# Fitting a minibinder to an acyl-CoA thioesterase

The binder covers a patch of β-strands and neighbouring loops on an acyl-CoA thioesterase from Xanthomonadales. The strands present a mix of hydrophobic and polar side chains, while the loops are rich in glycine and serine. The binder is a helical protein of 92 residues.

Target sequence: MNDATPAHCYRMELSPRWGDLDAMNHVNNATYLRYLEEARIQWLNDQDTAWFDADNAPVLASATVNYRMPIEYPSRIAIELFALRIGTSSLTIGHRILDAGNGALHGDGHVVVVWIDRGSGKSSPLPEGIRRAAEKIARAE

Starting binder sequence: GDDDDDEEDEEEIARVQAEFSAIIRPALLPDVDEEDFAMLMDELEDFLRDGGDEEIDRALIRIILKMYLPPEVVEAVADAVMEKIREFRRRQ

Here is the predicted structure of the unmutated complex.
Amino acid sequence: MNDATPAHCYRMELSPRWGDLDAMNHVNNATYLRYLEEARIQWLNDQDTAWFDADNAPVLASATVNYRMPIEYPSRIAIELFALRIGTSSLTIGHRILDAGNGALHGDGHVVVVWIDRGSGKSSPLPEGIRRAAEKIARAE
Amino acid sequence: GDDDDDEEDEEEIARVQAEFSAIIRPALLPDVDEEDFAMLMDELEDFLRDGGDEEIDRALIRIILKMYLPPEVVEAVADAVMEKIREFRRRQ
Repeated sequence: MNDATPAHCYRMELSPRWGDLDAMNHVNNATYLRYLEEARIQWLNDQDTAWFDADNAPVLASATVNYRMPIEYPSRIAIELFALRIGTSSLTIGHRILDAGNGALHGDGHVVVVWIDRGSGKSSPLPEGIRRAAEKIARAE
Repeated sequence: GDDDDDEEDEEEIARVQAEFSAIIRPALLPDVDEEDFAMLMDELEDFLRDGGDEEIDRALIRIILKMYLPPEVVEAVADAVMEKIREFRRRQ
């Protein structure tokens, strides 16, 4: 992916907190989802466009995480997000969770986000600004 | 590719769209109006225009269909829709 063609991704770094750990000095598996959520929110907030309003909002429809190597404390991790699919109302965002220093892969996977019309409960089109933002982090080819 | 290839692709997509409609329309929830249905058809068309992982696509199709169909038919309709997508992709 990033190592084969142009690196079109959003990157955020963070350090695990002591409270994130299980008894084995590993970041709890559920916490990976919290880290990934933070990365998505930061990506959305960094855009010059609103990503929700009173009538339309994104909903996380599914999430897949493959746990490759435990994250230990202390450490610094990098989360890379890239668009795998940009649909009419949905966005599939791939992710990699890496050691920020040496690039070791801690996890990977994807999430699906769907924009919903709050009044009808049906899907609604991606906001145009978000479609453009996702295109900037789409995989080349 | 030339203009003829593009026209054949669009005609094939339209045929598969009609198949989607035949599968889905009889099962729609009562509150789905024509604008909602058109949006659903546009969303399903995305899977014909984009290559994708079958497992990821099937999961997304299920999520989308849950918004428009009674829960008891969602899986069967998703399977039927996915089969049409597979048939389309094999012809590509």

All structures and binding outcomes here are computed, not measured. Every substitution is in the binder, and each design is compared with the parent sequence, the best one so far.

## 1. D46W

Does D46W weaken predicted binding? Yes, it does. The binder's Asp46, in helix 2, lies against target Gly87 and Thr88 and hydrogen-bonds to Thr88, including its backbone. Tryptophan is bulky and cannot accept those bonds, which may explain why the variant finds no reliable binding position.

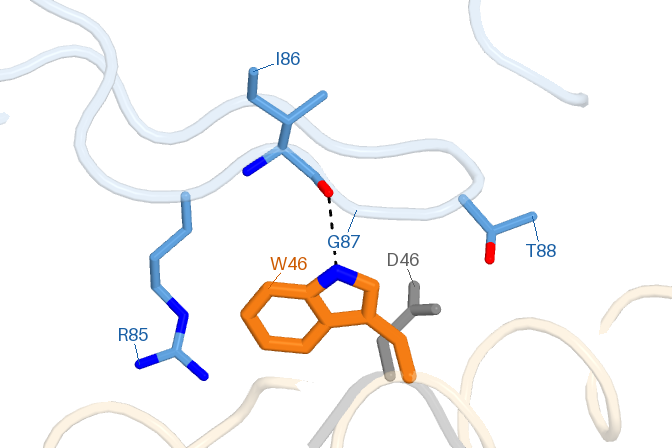
D46W near target Arg85, Ile86, Gly87 and Thr88, with the old side chain gray, the new one orange and the target's residues blue. The close-ups each come from a single predicted structure, whose polar contacts are dashed; the discussion ignores those that don't recur across predictions.

## 2. M39Y/E43N

Is M39Y/E43N predicted to be a stronger binder, a weaker binder or unchanged? A weaker binder. In the binder's helix 2, Met39 rests on target Thr88, Ser89, Ser124 and Pro125, while Glu43 hydrogen-bonds to target Ser89 and Ser123. The variant's placement is uncertain. Either the rigid ring or the shorter, neutral amide could be responsible.

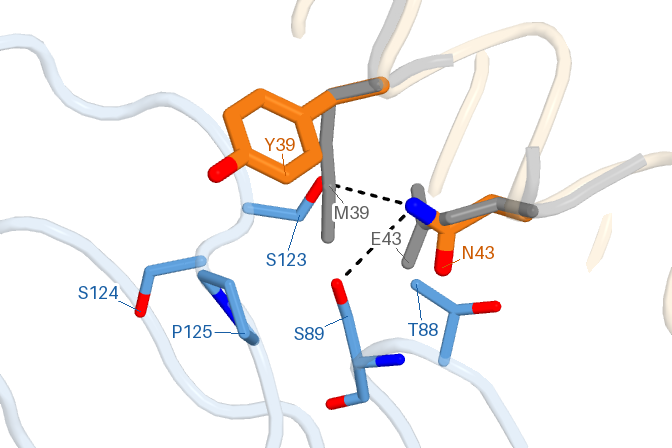
M39Y/E43N beside target Thr88, Ser89, Ser123, Ser124 and Pro125.

## 3. Y68D

Is Y68D a predicted improvement or a regression? A large regression. The binder's Tyr68, in helix 3, leans on target Lys122 and hydrogen-bonds to Ser123. Aspartate yields no dependable complex despite the nearby positive charge, suggesting that reach and ring surface matter more here.

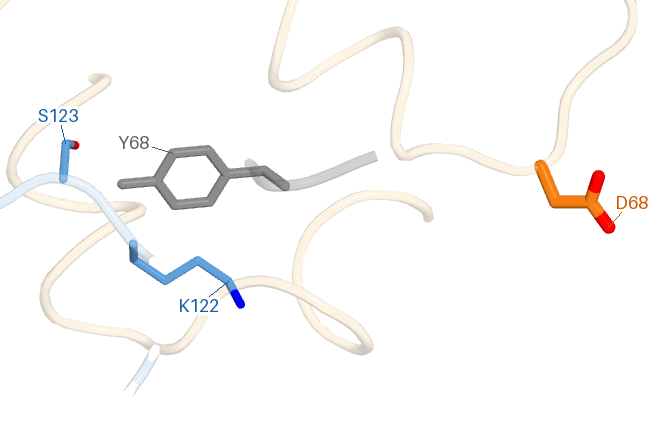
Y68D, laid onto the parent's pose, with target Lys122 and Ser123.

## 4. D46E

Would you expect D46E to destabilise the complex? Yes, it is likely destabilised, and the binder's position becomes uncertain. Glutamate keeps the charge but adds a methylene group. The hydrogen bonds to target Thr88 may therefore need a carboxylate at just the distance aspartate provides.

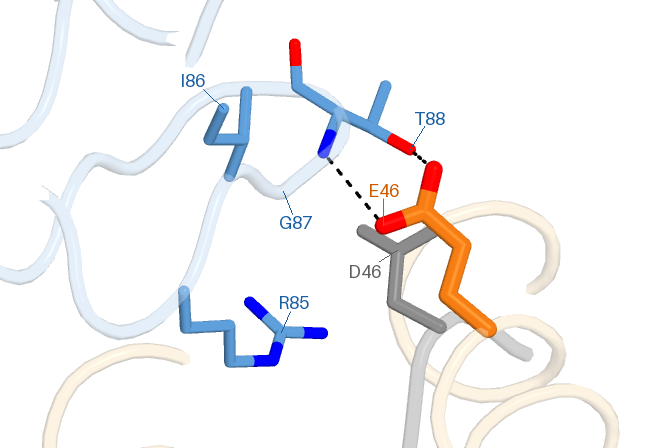
D46E next to target Arg85, Ile86, Gly87 and Thr88.

## 5. D42Q/D46L

Judge D42Q/D46L: does predicted binding drop? Yes, it drops, and no convincing arrangement emerges. The binder's Asp42, in helix 2, only grazes target Thr88, whereas leucine at 46 cannot make aspartate's hydrogen bonds. D46L is the likelier cause, though it is not tested alone.

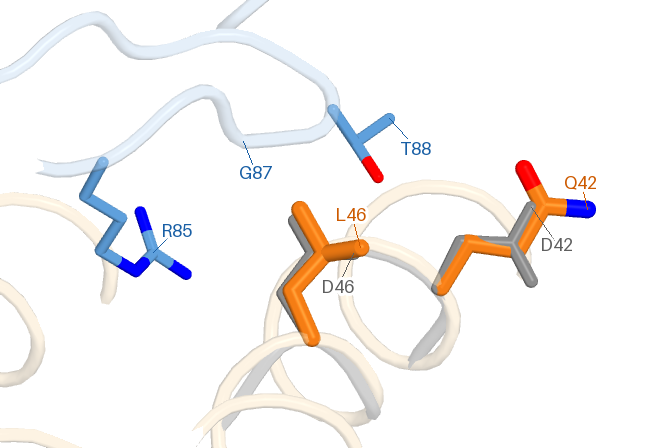
D42Q/D46L, superimposed on the parent's pose, with target Arg85, Gly87 and Thr88.

## 6. I63F

How would binding shift with I63F? It is predicted to strengthen greatly. The binder's Ile63, in helix 3, rests only on target Ala61, but phenylalanine also reaches Val59 and Val114. Its broad ring probably covers these hydrophobic strand residues more fully.

Elsewhere, binder Asp57 gains a salt bridge with target Arg85, although binder Arg89 also comes near that like charge. This design becomes the parent sequence.

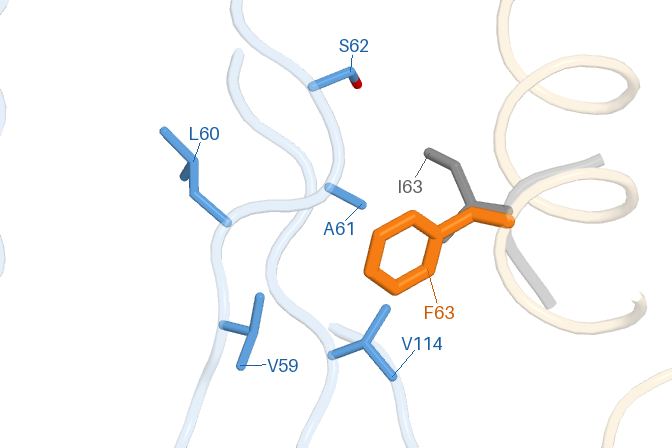
I63F among target Val59, Leu60, Ala61, Ser62 and Val114.

## 7. M67D

Does M67D weaken predicted binding? Yes, severely. The binder's Met67, in helix 3, nestles against target Ile116, Lys122 and Ser123, with a backbone hydrogen bond to Lys122. Aspartate touches only Gly121 and Lys122, and a short, charged group seems a poor partner for Ile116. The binder's Asp31 also loses its salt bridge to Lys122, and its Tyr68 loses the bond to Ser123.

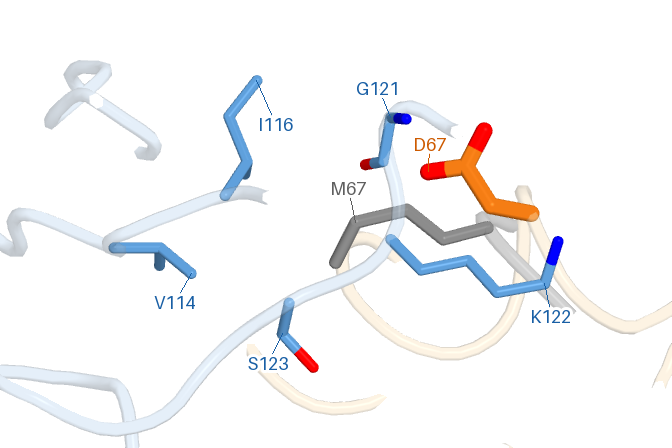
M67D with target Val114, Ile116, Gly121, Lys122 and Ser123.

## 8. D31N/Y68L

Sort D31N/Y68L by predicted binding: stronger, weaker or unchanged? Much weaker. In a binder loop, Asn31 trades aspartate's salt bridge with target Lys122 for a backbone hydrogen bond. Binder Leu68 still touches Lys122 but cannot bond to Ser123.

The binder's Glu43 also loses its bond to Ser123. New salt bridges, from binder Asp36 to Lys122 and from Glu43 to target Arg85, apparently fail to compensate. The two substitutions' effects cannot be separated.

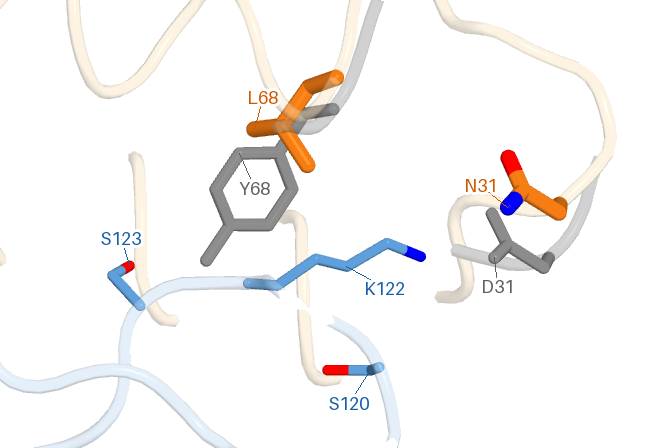
D31N/Y68L near target Ser120, Lys122 and Ser123.

## 9. D57W/F63I

In predicted binding, does D57W/F63I improve on the parent sequence or regress? It regresses sharply, with no trustworthy placement on the target. In helix 3, tryptophan removes the acid that pairs with target Arg85, and isoleucine undoes the gain of design 6. The reversion alone could account for much of the loss.

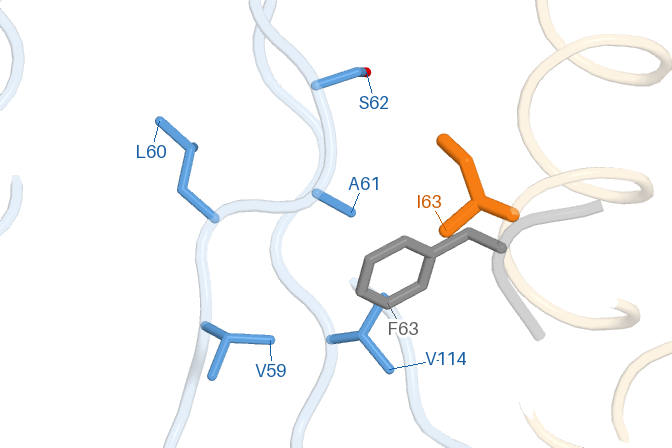
F63I beside target Val59, Leu60, Ala61, Ser62 and Val114.

## 10. D50G/F63M

Should D50G/F63M destabilise the complex? Yes, it is predicted to be far less stable. Binder Met63 keeps target Ala61 and Val114 but misses Val59. The binder's loop residue Asp50 only brushes target Arg85 and Ile86, and glycine makes no lasting contact. Thinner hydrophobic coverage and a looser loop may both contribute, even though binder Arg89 no longer sits close to Arg85.

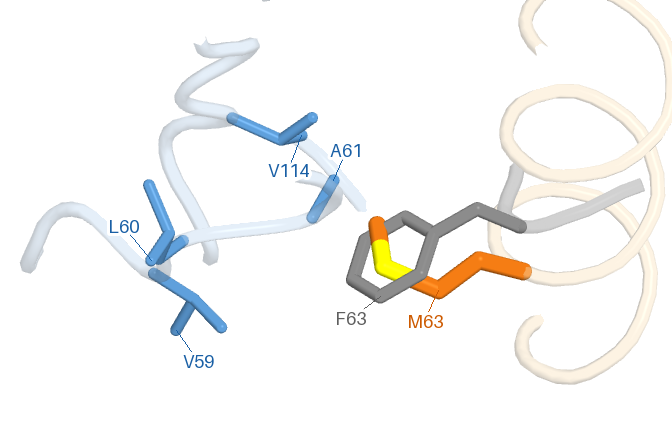
F63M with target Val59, Leu60, Ala61 and Val114.

## 11. Y68H

Does modelled binding drop with Y68H? Yes, it falls. Histidine keeps a ring against target Lys122, and binder Val32 gains contact there too, but the hydrogen bond to target Ser123 disappears. The smaller ring probably cannot reach as far as tyrosine's hydroxyl.

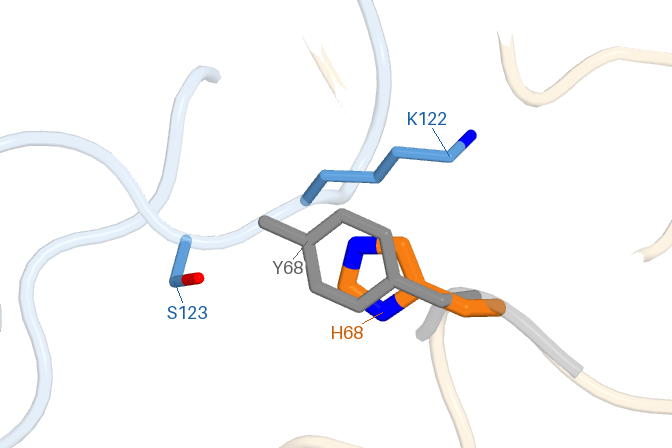
Y68H alongside target Lys122 and Ser123.

## 12. L60T/M67Q

How would binding respond to L60T/M67Q? It would likely weaken. The binder's Leu60, in helix 3, touches target Ser90 and Val112, while the shorter threonine keeps only Val112. Binder Gln67 sits against target Gly121 and Lys122, giving up Ile116, Ser123 and the backbone bond. Both substitutions reduce hydrophobic surface, so either may be costly.

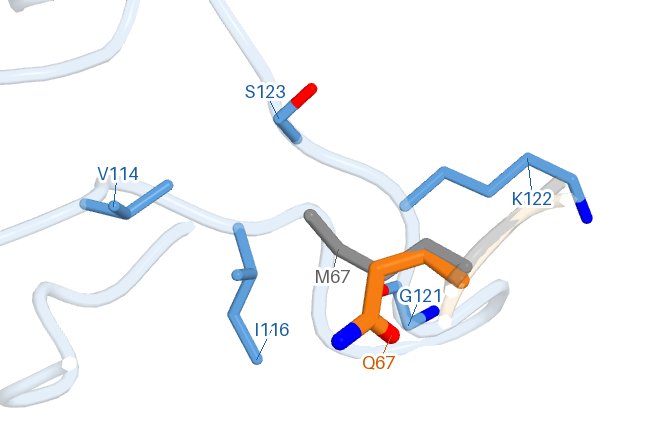
M67Q near target Val114, Ile116, Gly121, Lys122 and Ser123.

## 13. M67F

Is M67F predicted to weaken binding? Yes, by a wide margin. Phenylalanine retains target Ile116 and Lys122 and adds Gly121, but loses Ser123 and the backbone bond. Binder Met39 and Glu43 also stop resting on target Ser89. Hydrophobicity alone seems insufficient, and methionine's slim, flexible chain probably fits where a ring cannot.

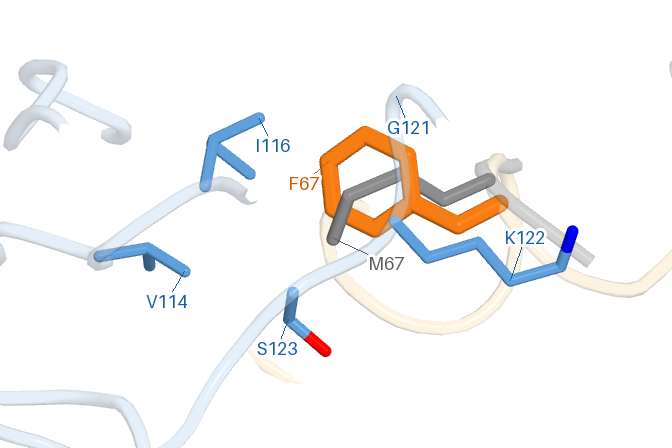
M67F amid target Val114, Ile116, Gly121, Lys122 and Ser123.

## 14. D50R/M67Q

Where does D50R/M67Q belong: stronger, weaker or unchanged? It is predicted to be a far weaker binder, with no well-defined position. Glutamine again replaces the methionine that meets target Ile116, while arginine brings a positive charge near target Arg85. Repulsion may add to the loss, but neither substitution is tested alone.

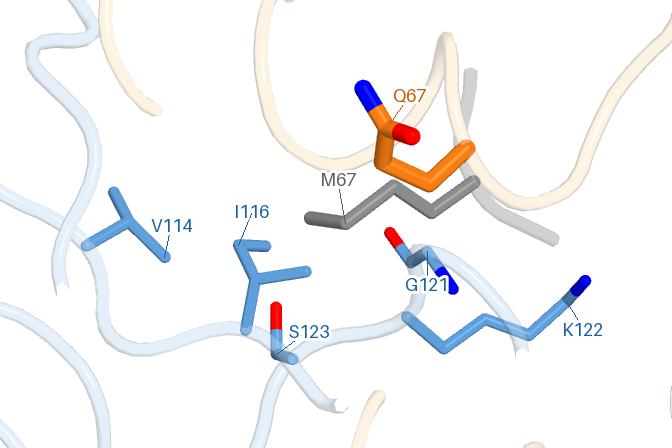
M67Q shown with target Val114, Ile116, Gly121, Lys122 and Ser123.

## 15. F63A

Is F63A an improvement or a regression in modelled binding? A regression. Alanine loses target Val59 and Val114 and hardly reaches Ala61, presumably leaving the patch uncovered. Helix 2 also rearranges its contacts: binder Glu43 gains hydrogen bonds to target Thr88, Ser89 and Ser90, while binder Met39 leaves Thr88 and Ser89. The contacts do not settle why so drastic a trim costs less than design 10.

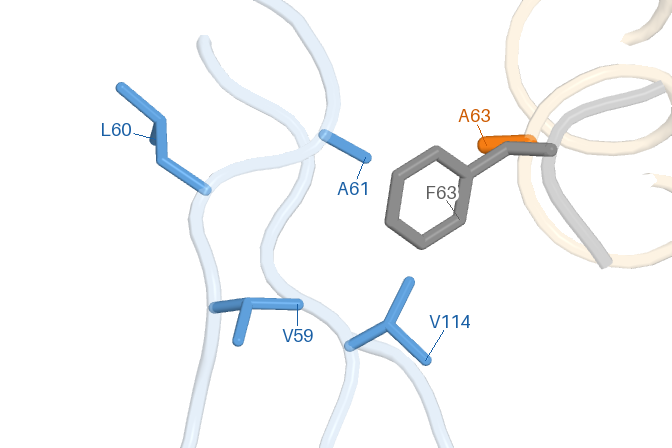
F63A facing target Val59, Leu60, Ala61 and Val114.

## 16. D6P/E43D

Would you expect D6P/E43D to destabilise the complex? No, it is likely stabilised. Binder Asp43 keeps glutamate's hydrogen bonds to target Ser89 and Ser123 and adds one to the Ser89 backbone. It gives up packing on Thr88 and Ser89, and binder Met39 also leaves Ser89.

The shorter acid may suit this loop better. Position 6, in helix 1, has no persistent target contact before or after, but an indirect effect of proline cannot be excluded. Both substitutions enter the parent sequence.

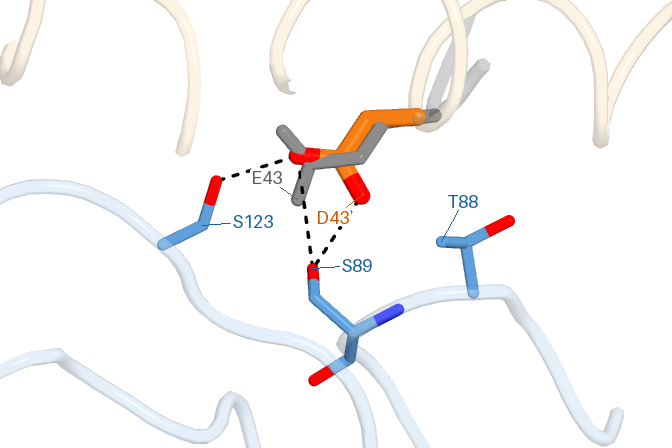
E43D beside target Thr88, Ser89 and Ser123.

## 17. Y68N

Judge Y68N: does computed binding drop? Yes, it does. Asparagine scarcely touches target Lys122 and makes no bond to Ser123, so polarity without reach seems inadequate. Binder Asp43 also loses its bond to the target's Ser89 backbone, and binder Asp50 loses a salt bridge that it makes with target Arg85 in the parent sequence.

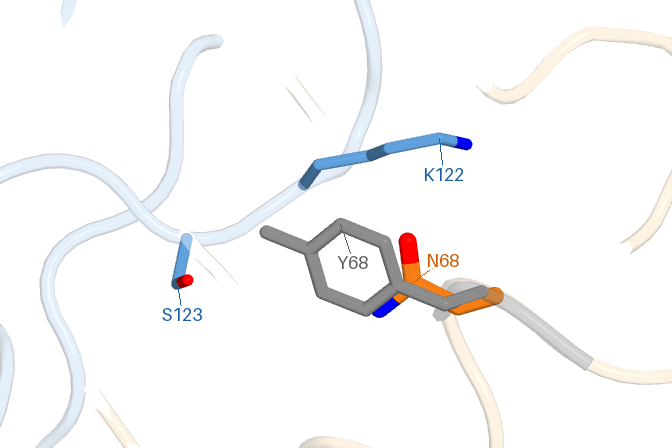
Y68N next to target Lys122 and Ser123.

## What this target wants from a binder

The best sequence is design 16, carrying D6P/E43D/I63F. It is predicted to bind far better than the start, and its interface is modelled with confidence.

Final binder sequence: GDDDDPEEDEEEIARVQAEFSAIIRPALLPDVDEEDFAMLMDDLEDFLRDGGDEEIDRALIRFILKMYLPPEVVEAVADAVMEKIREFRRRQ

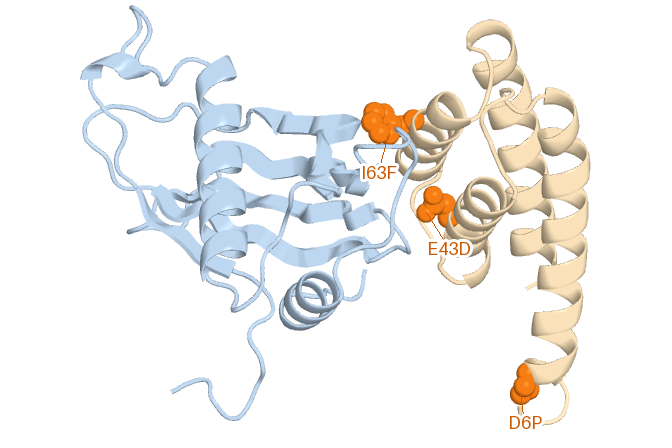
The final complex, with the target pale blue, the binder pale orange and the side chains that differ from the start as orange spheres.

On the target's strands, the predictions favor hydrophobic side chains of the right shape from helix 3. The binder's Phe63 covers target Val59, Ala61 and Val114, and its flexible Met67 fits between target Ile116 and the Lys122–Ser123 loop. Binder Leu60 adds contact with target Val112, though its contribution is not isolated.

At the loops, the predictions favor precisely placed hydrogen bonds. Short acids suit binder positions 43 and 46, facing target Ser89, Ser123 and Thr88, while binder Met39 packs alongside. Tyrosine at binder position 68 both leans on target Lys122 and reaches Ser123. Binder Asp31 pairs with Lys122, and Asp50 and Asp57 pair with target Arg85, although these acids are only changed in combination with other residues.

The predictions argue against smaller side chains at binder positions 63 and 68, polar or aromatic replacements at 67, and longer or hydrophobic ones at 46. Matching charge or hydrophobicity alone does not appear to be enough, because length and shape must also fit.